Interviewer: The target is a MoaB/Mog domain-containing protein from unclassified Thermoplasmatales, and the binder is a nanobody, both numbered sequentially.

Target: MDNDDSGRGIVNAIREKGHRVSGYQIVDDNVDDIKRAVMAGLESSDAVIITGGTGITSRDVTIEAVRSIADFEMTGFSHVFALISFQRIGASAIMSRSTAFIVGRKPVFCLPGSPAGSMLAVSELILDQIDHIHHELGR

Starting design: DVQLQASGGGSVQAGGSLRLSCVASQNISDFAALGWYRQVPGSQRERVALIIGELLMYAGSVEGRFTISRDNAKNSIYLQMNNLKPEDSAVYYCRAVDEQIYWGQGTQVTVSS

Computed backbone of the complex, before any changes:
């Protein structure tokens, strides 16, 4: 709901790099709702980006939701994102569980709710490597 | 609403140096990432140098020759380019990232052999 500006920034960045945005959805902090939204997005897209729900509070359930349907986690994504997040916010980076998963040979990226944090992942990691990721998954 | 104005490009012979400047219309201290990219016609923009906090990163092809820096008081970032080679010829763009990505207009660098 209040992520319209950060979501718009991400959509703009994706389109500027030459990719297509096939859907945009806001869901409640609910495991079942998140799972359904991810599965629907994967039916119509080659990748899904989620912002929010990656912290350490009881309401932060995005990681649990996506892990329950994932084939495996891209733990390297988590490690590199923590590294660049540390440069921005120092030790506070330990409060984020942001990572990426592979679901049915498609990546699902779980990013922080903050606009600067999610854009950092998109601009420096996702858009930089997404073609390589898809190439590897198609082998 | 962020404006980035890049300057300092020009023509130089191989082995020479140039310093690029980029002035932002607002305080650069709070951007998540600052960097320089370059583009040869017909290709995508490629990363040359990046600042995230205290982390400085460079493309392998320019490491040891280029230095990125910033001056928060002048709202500026710089790219010092030494030992330039013909393959460094491109349009150079500064970039800043917060909740959006912002690009400068670009400045042409031409290195002749």
């Amino acid at each position: 709901m209040d992520n319209d500006d950060s979501g718009r920034g991400i959509v703009n960045a994706i389109r500027e790099k030459g990719h297509r945005v096939s859907g945009y959805q806001i869901v409640d902090d609910n495991v079942d709702d998140i799972k359904r939204a991810v599965m629907a997005g994967l039916e119509s897209s080659d990748a899904v980006i989620i912002t929010g729900g990656t912290g350490i509070t009881s309401r932060d359930v995005t990681i649990e939701a996506v892990r329950s349907i994932a084939d495996f986690e891209m733990t390297g994504f988590s490690h590199v994102f923590a590294l660049i997040s540390f440069q921005r916010i120092g030790a506070s980076a330990i409060m984020s569980r942001s990572t990426a998963f592979i679901v049915g040979r498609k990546p699902v990226f779980c990013l922080p709710g903050s606009p600067a944090g999610s854009m950092l992942a998109v601009s420096e990691l996702i858009l930089d490597q997404i073609d390589h990721i898809h190439h590897e998954l198609g082998r | 609403d962020v404006q980035l104005q890049a300057s300092g490009g020009g023509s130089v012979q191989a082995g020479g140096s140039l310093r690029l400047s980029c002035v932002a219309s607002q305080n650069i201290s709070d951007f998540a990432a600052l960097g320089w990219y370059r583009q040869v016609p017909g290709s995508q923009r490629e990363r040359v140098a990046l600042i995230i906090g205290e982390l400085l990163m460079y493309a392998g092809s320019v490491e040891g020759r280029f230095t990125i820096s910033r001056d928060n008081a002048k709202n500026s970032i710089y790219l010092q380019m030494n030992n330039l080679k013909p393959e460094d010829s491109a349009v150079y763009y500064c970039r800043a990232v917060d909740e959006q990505i912002y690009w400068g207009q670009g400045t042409q660098v031409t290195v002749s052999s």

How does the nanobody sit?

Designer: Against a largely helical surface. In CDR2, I52 rests on the target's I84 and Q87, while E54 and L55 make backbone hydrogen bonds to Q87. In CDR3, V97 and I101 cover the target's M119 and S123. The binder's R47 and R95 form salt bridges with E124, and its W103 hydrogen-bonds to E16. Every structure and outcome here is computed, not measured.

Interviewer: Would a mutant with M57L in CDR2 and D98G in CDR3 bind better or worse?

Designer: Better, by prediction, so it becomes the running best. Position 57 has no lasting target contact, and 98 only grazes the target's P115, A116 and M119, before and after. The binder's A32 gains L120, while CDR2 loses contacts with Q87. Glycine may let CDR3 settle differently, but the contacts don't explain the gain.

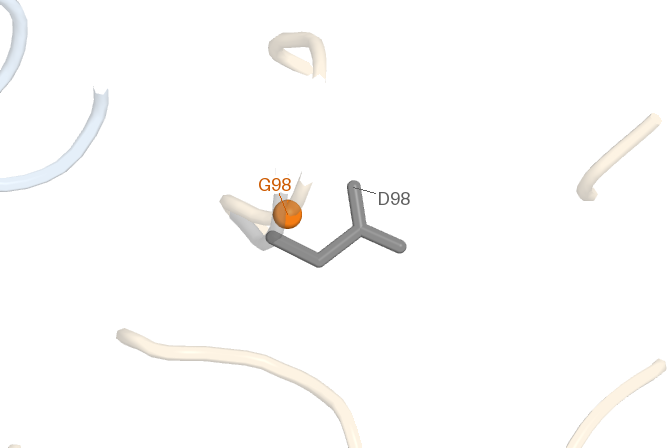
D98G, with the old side chain gray and the new one orange; target residues, blue in these close-ups, are too distant to be drawn here. The close-ups each come from a single predicted structure, whose polar contacts are dashed; the discussion ignores those that don't recur across predictions.

Interviewer: Which way do A32V in CDR1 and L50T in CDR2 shift affinity?

Designer: Upward, in the prediction, and both are kept. Valine holds alanine's contacts with the target's R88 and L120 and adds A116, plausibly filling a small hydrophobic space. Threonine draws back from E124, which the binder's A33 now touches, and R95 gains a hydrogen bond to the target's S123 backbone. Either mutation could be responsible.

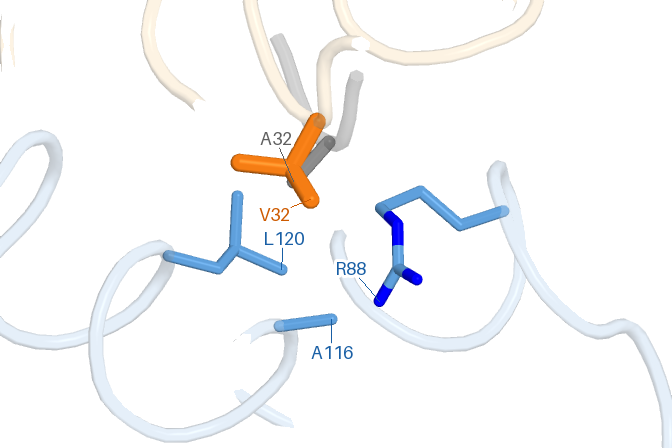
A32V beside the target's R88, A116 and L120.

Interviewer: Do E54M and L55F, both in CDR2, compromise binding?

Designer: Yes, predicted binding weakens, so the running best stands. Methionine skims the target's Q87 just as glutamate does. Phenylalanine extends leucine's contact with Q87 to L83 and I84, so the loss has no evident cause in the contacts.

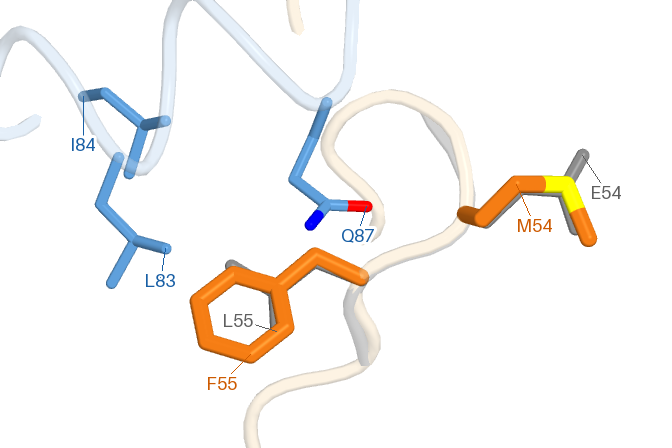
L55F and E54M with the target's L83, I84 and Q87.

Interviewer: Does V32I with G53Y, in CDR2, retain, exceed or fall short of the running best?

Designer: It is predicted to fall short and is set aside. Isoleucine trades the target's R88 and A116 for M119, and tyrosine lies against Q87 and R88, where glycine hardly reaches Q87. The binder's I52 loses contacts it has by now with R88 and L120, so the added bulk may displace it.

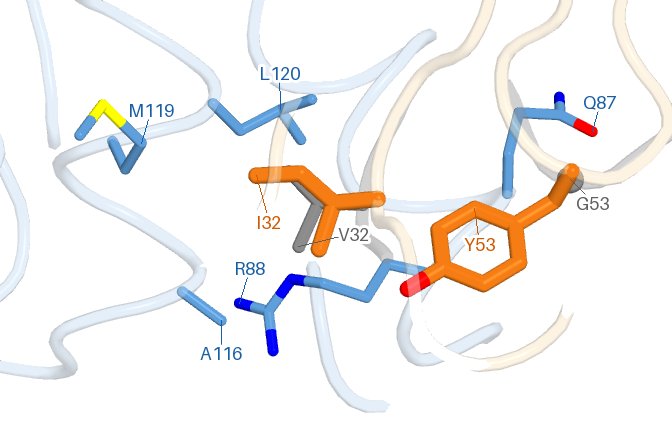
V32I and G53Y among the target's Q87, R88, A116, M119 and L120.

Interviewer: Is the binder improved by L55R together with E99R in CDR3?

Designer: It appears not; predicted binding is far worse, and both are dropped. R99 turns a like-charge encounter with the target's D5 into a salt bridge, and R55 still leans on Q87. That looks attractive and leaves the drop unexplained, though the target's R8 and R88 might make added positive charge unwelcome.

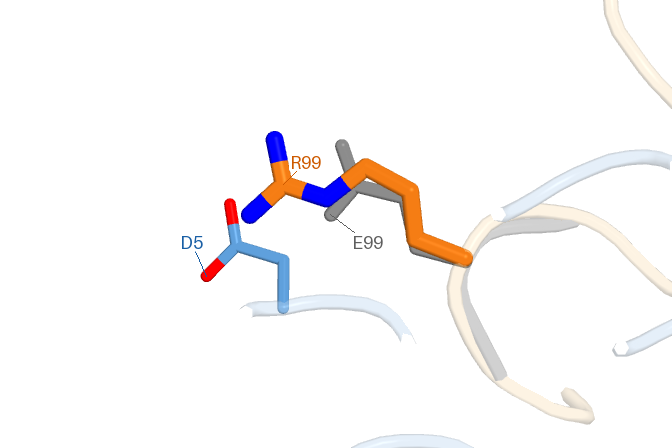
E99R with the target's D5.

Interviewer: If the running best acquires V32F and T50S, where does binding move?

Designer: Downward, by prediction, so neither stays. Phenylalanine adds the target's M119 to valine's contacts, while serine gives up the faint touch on E124. The binder's I52 again loses R88 and L120, perhaps crowded by the ring.

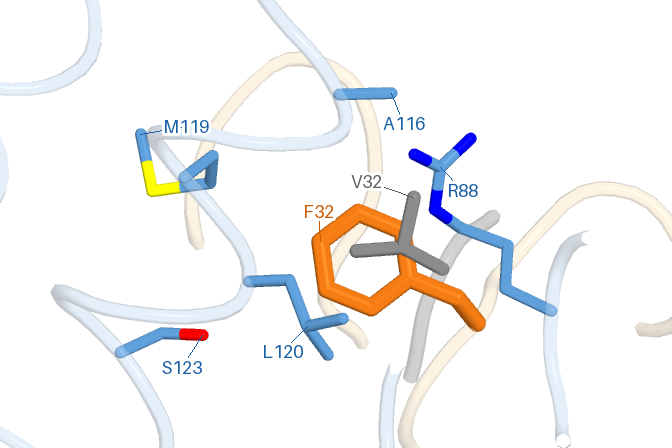
V32F with the target's R88, A116, M119, L120 and S123.

Interviewer: Would A33R in CDR1, with E54A, bind better or worse?

Designer: Far worse, as modelled, and it is discarded. A33 sits against the target's E124 and E54 brushes Q87, but the mutant has no reliable placement, so its contacts can't be read. Arginine may not fit beside a glutamate already engaged by the binder's R47 and R95.

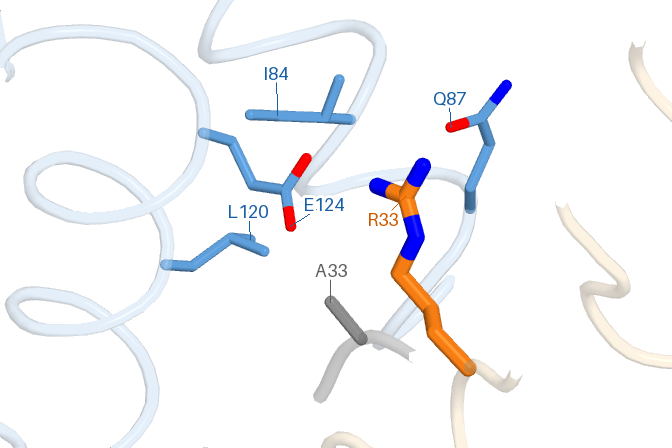
A33R with the target's I84, Q87, L120 and E124.

Interviewer: In which direction do V32H and I52L shift affinity?

Designer: Steeply downward, in the prediction, leaving the running best in place. Histidine loses the target's L120. Leucine keeps I84 and E124 but lets go of R88 and L120. CDR3 also loses contacts with S123, M119 and N12. I infer that covering the hydrophobic L120 matters, though the mutations can't be separated.

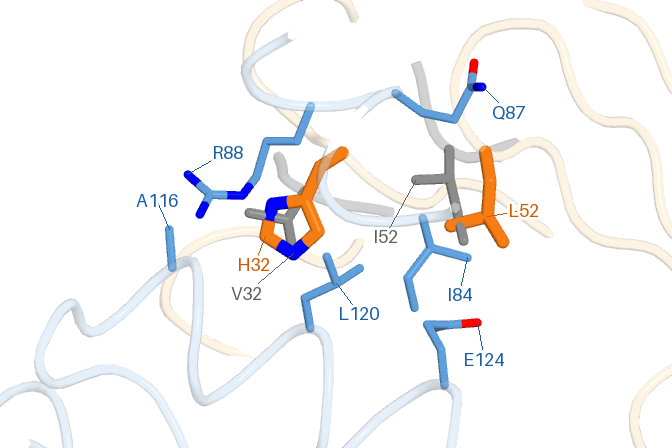
I52L and V32H with the target's I84, Q87, R88, A116, L120 and E124.

Interviewer: Is binding compromised by E54S plus Q100F in CDR3?

Designer: No, it is predicted to strengthen, and this becomes the running best. Where glutamate only brushes the target's Q87, serine makes a backbone-to-backbone hydrogen bond and further hydrogen bonding with it. Phenylalanine exchanges glutamine's hydrogen bond to N12 for contact along R8, G9 and N12. Glycine has no side chain, so G9 plausibly leaves room for a ring against the helix. Either change may help.

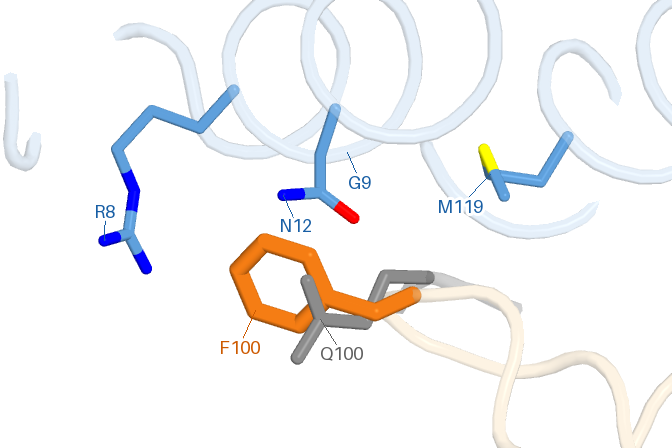
Q100F with the target's R8, G9, N12 and M119.

Interviewer: Does V32W with G53Q retain, exceed or fall short of that binding?

Designer: It falls short in the prediction and isn't kept. Tryptophan reaches the target's P115 and M119 but leaves R88, and glutamine settles on Q87, which glycine hardly meets. The binder's A33 loses E124, and I52 loses R88 and L120. Larger side chains seem to gain contacts at their neighbours' expense.

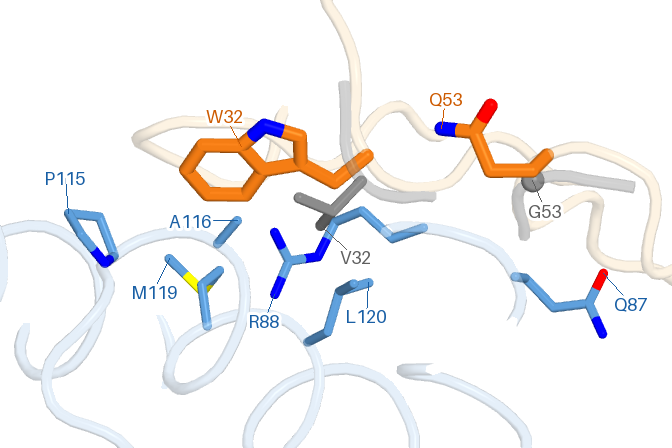
V32W and G53Q with the target's Q87, R88, P115, A116, M119 and L120.

Interviewer: Is the binder improved by S54Y and, in CDR3, V97Q?

Designer: Apparently not; predicted binding is much worse, and both are rejected. No dependable bound arrangement emerges. The mutant replaces a serine bonded to the target's Q87 and a valine resting on M119 and S123, so bulk at the former or polarity at the latter could be the cause.

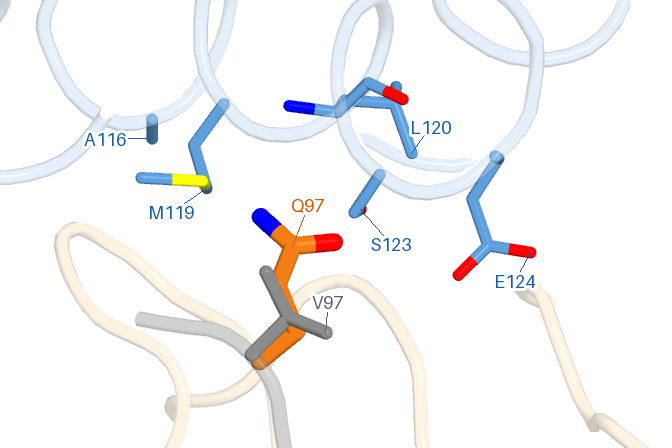
V97Q with the target's A116, M119, L120, S123 and E124.

Interviewer: Suppose the running best takes T50L and G98D, both starting residues. Where does binding go?

Designer: Sharply down, as computed, so threonine and glycine stay. Both positions remain at the margin of contact, 50 by the target's E124 and 98 by M119. Yet the binder's I52 loses E124, S54 its backbone bond with Q87, and F100 its contact with N12. One or both positions may act indirectly, by shaping the loops.

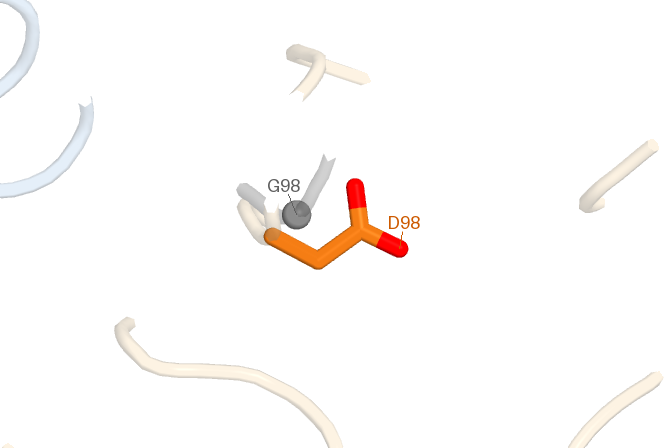
G98D, with no target residue near enough to be drawn.

Interviewer: Would V32L with S54G bind better or worse?

Designer: Neither; predicted binding is about the same, and the running best holds. Leucine keeps valine's contacts and adds the target's M119, while glycine loses the hydrogen bonds to Q87. The binder's I101 gains M119, and I52 loses L120. Gains may offset losses, or those bonds and that I52 contact may matter less than they appear to.

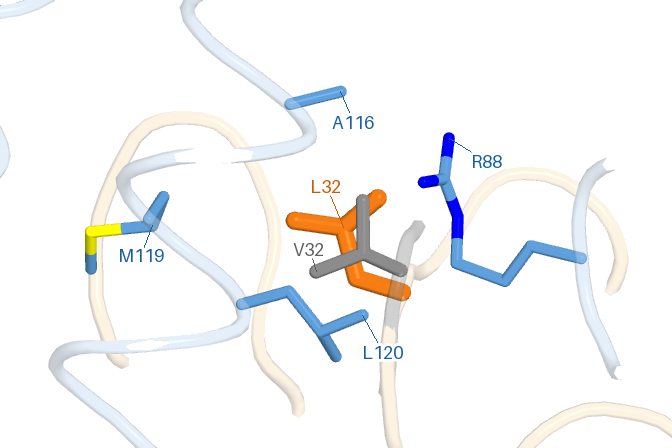
V32L with the target's R88, A116, M119 and L120.

Interviewer: How do S54T and L55H shift affinity?

Designer: Downward, by prediction, so they aren't adopted. Threonine preserves serine's hydrogen bonds with the target's Q87, and histidine touches Q87 as leucine does. The contacts offer no explanation.

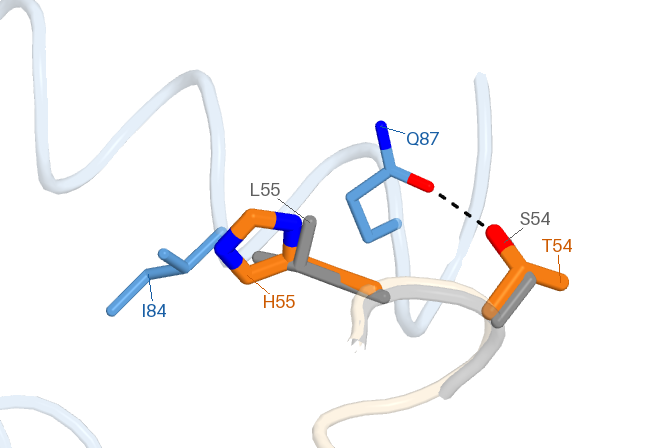
S54T and L55H with the target's I84 and Q87.

Interviewer: Do L55V and F100Y compromise binding?

Designer: Yes, severely in the prediction, and neither is kept. Valine still meets the target's Q87, and tyrosine still lies along R8, G9 and N12. A shorter side chain at 55 or an awkwardly placed hydroxyl at 100 could be costly, but the contacts don't show it.

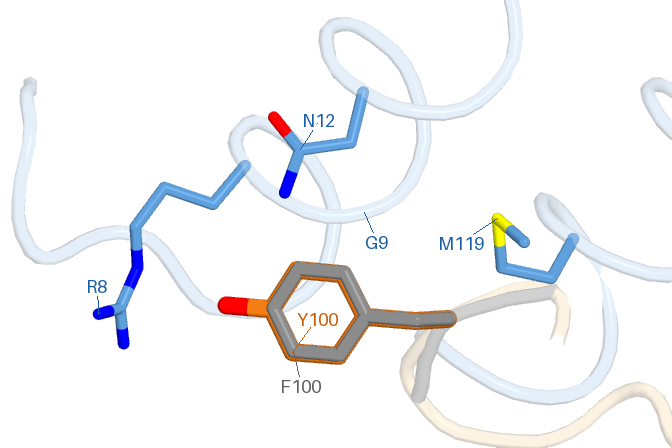
F100Y with the target's R8, G9, N12 and M119.

Interviewer: Does T50Y with F100Y retain, exceed or fall short of the running best?

Designer: It is predicted to fall far short, so the running best stands. Y50, like threonine, only skims the target's E124, and Y100 keeps G9 and N12 but loses R8. Both F100Y mutants fare badly, which casts suspicion on the hydroxyl, though each carries another mutation.

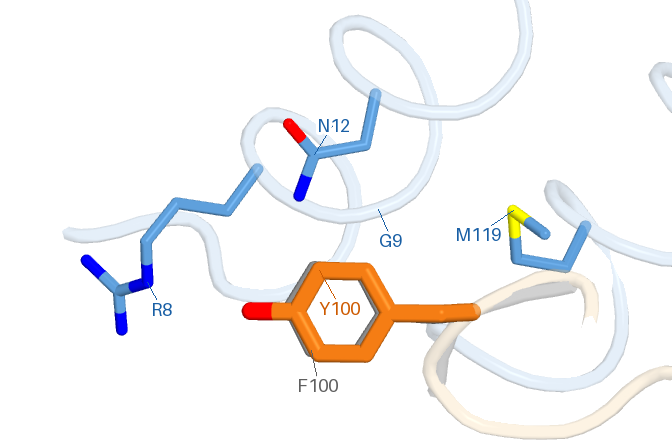
F100Y, from the mutant with T50Y, beside the target's R8, G9, N12 and M119.

Interviewer: Which design is best overall?

Designer: The one carrying A32V, L50T, E54S, M57L, D98G and Q100F. It is predicted to bind far better than the start, with a confidently modelled interface.

Final design: DVQLQASGGGSVQAGGSLRLSCVASQNISDFVALGWYRQVPGSQRERVATIIGSLLLYAGSVEGRFTISRDNAKNSIYLQMNNLKPEDSAVYYCRAVGEFIYWGQGTQVTVSS

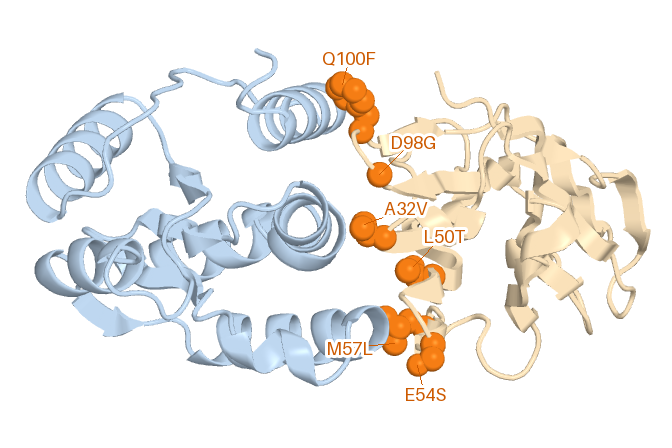
The whole final complex, target pale blue and binder pale orange, with side chains that differ from the start as orange spheres.

Interviewer: What does this target want from a binder?

Designer: The predictions favor modest hydrophobic side chains over its A116, M119 and L120 patch: valine, or possibly leucine, at binder position 32, isoleucine at 52 and valine at 97. Along the target's helix from R8 to E16, they favor phenylalanine at 100, accompanied by I101 and W103. The binder's R47 and R95 pair with the target's E124, with R47 also reaching D128, and its E99 pairs with R8. Beside the target's Q87, a small residue at 54 and leucine at 55 do best, supported by alanine at 33, threonine at 50 and glycine at 53 and 98.

They disfavor mutants with rings at 32, bulk at 33, 50, 53 or 54, glutamine at 97, arginine at 99, tyrosine at 100 or replacements for L55. Since mutations come in pairs, each preference is an inference, but extra contacts alone are a poor guide to predicted binding here.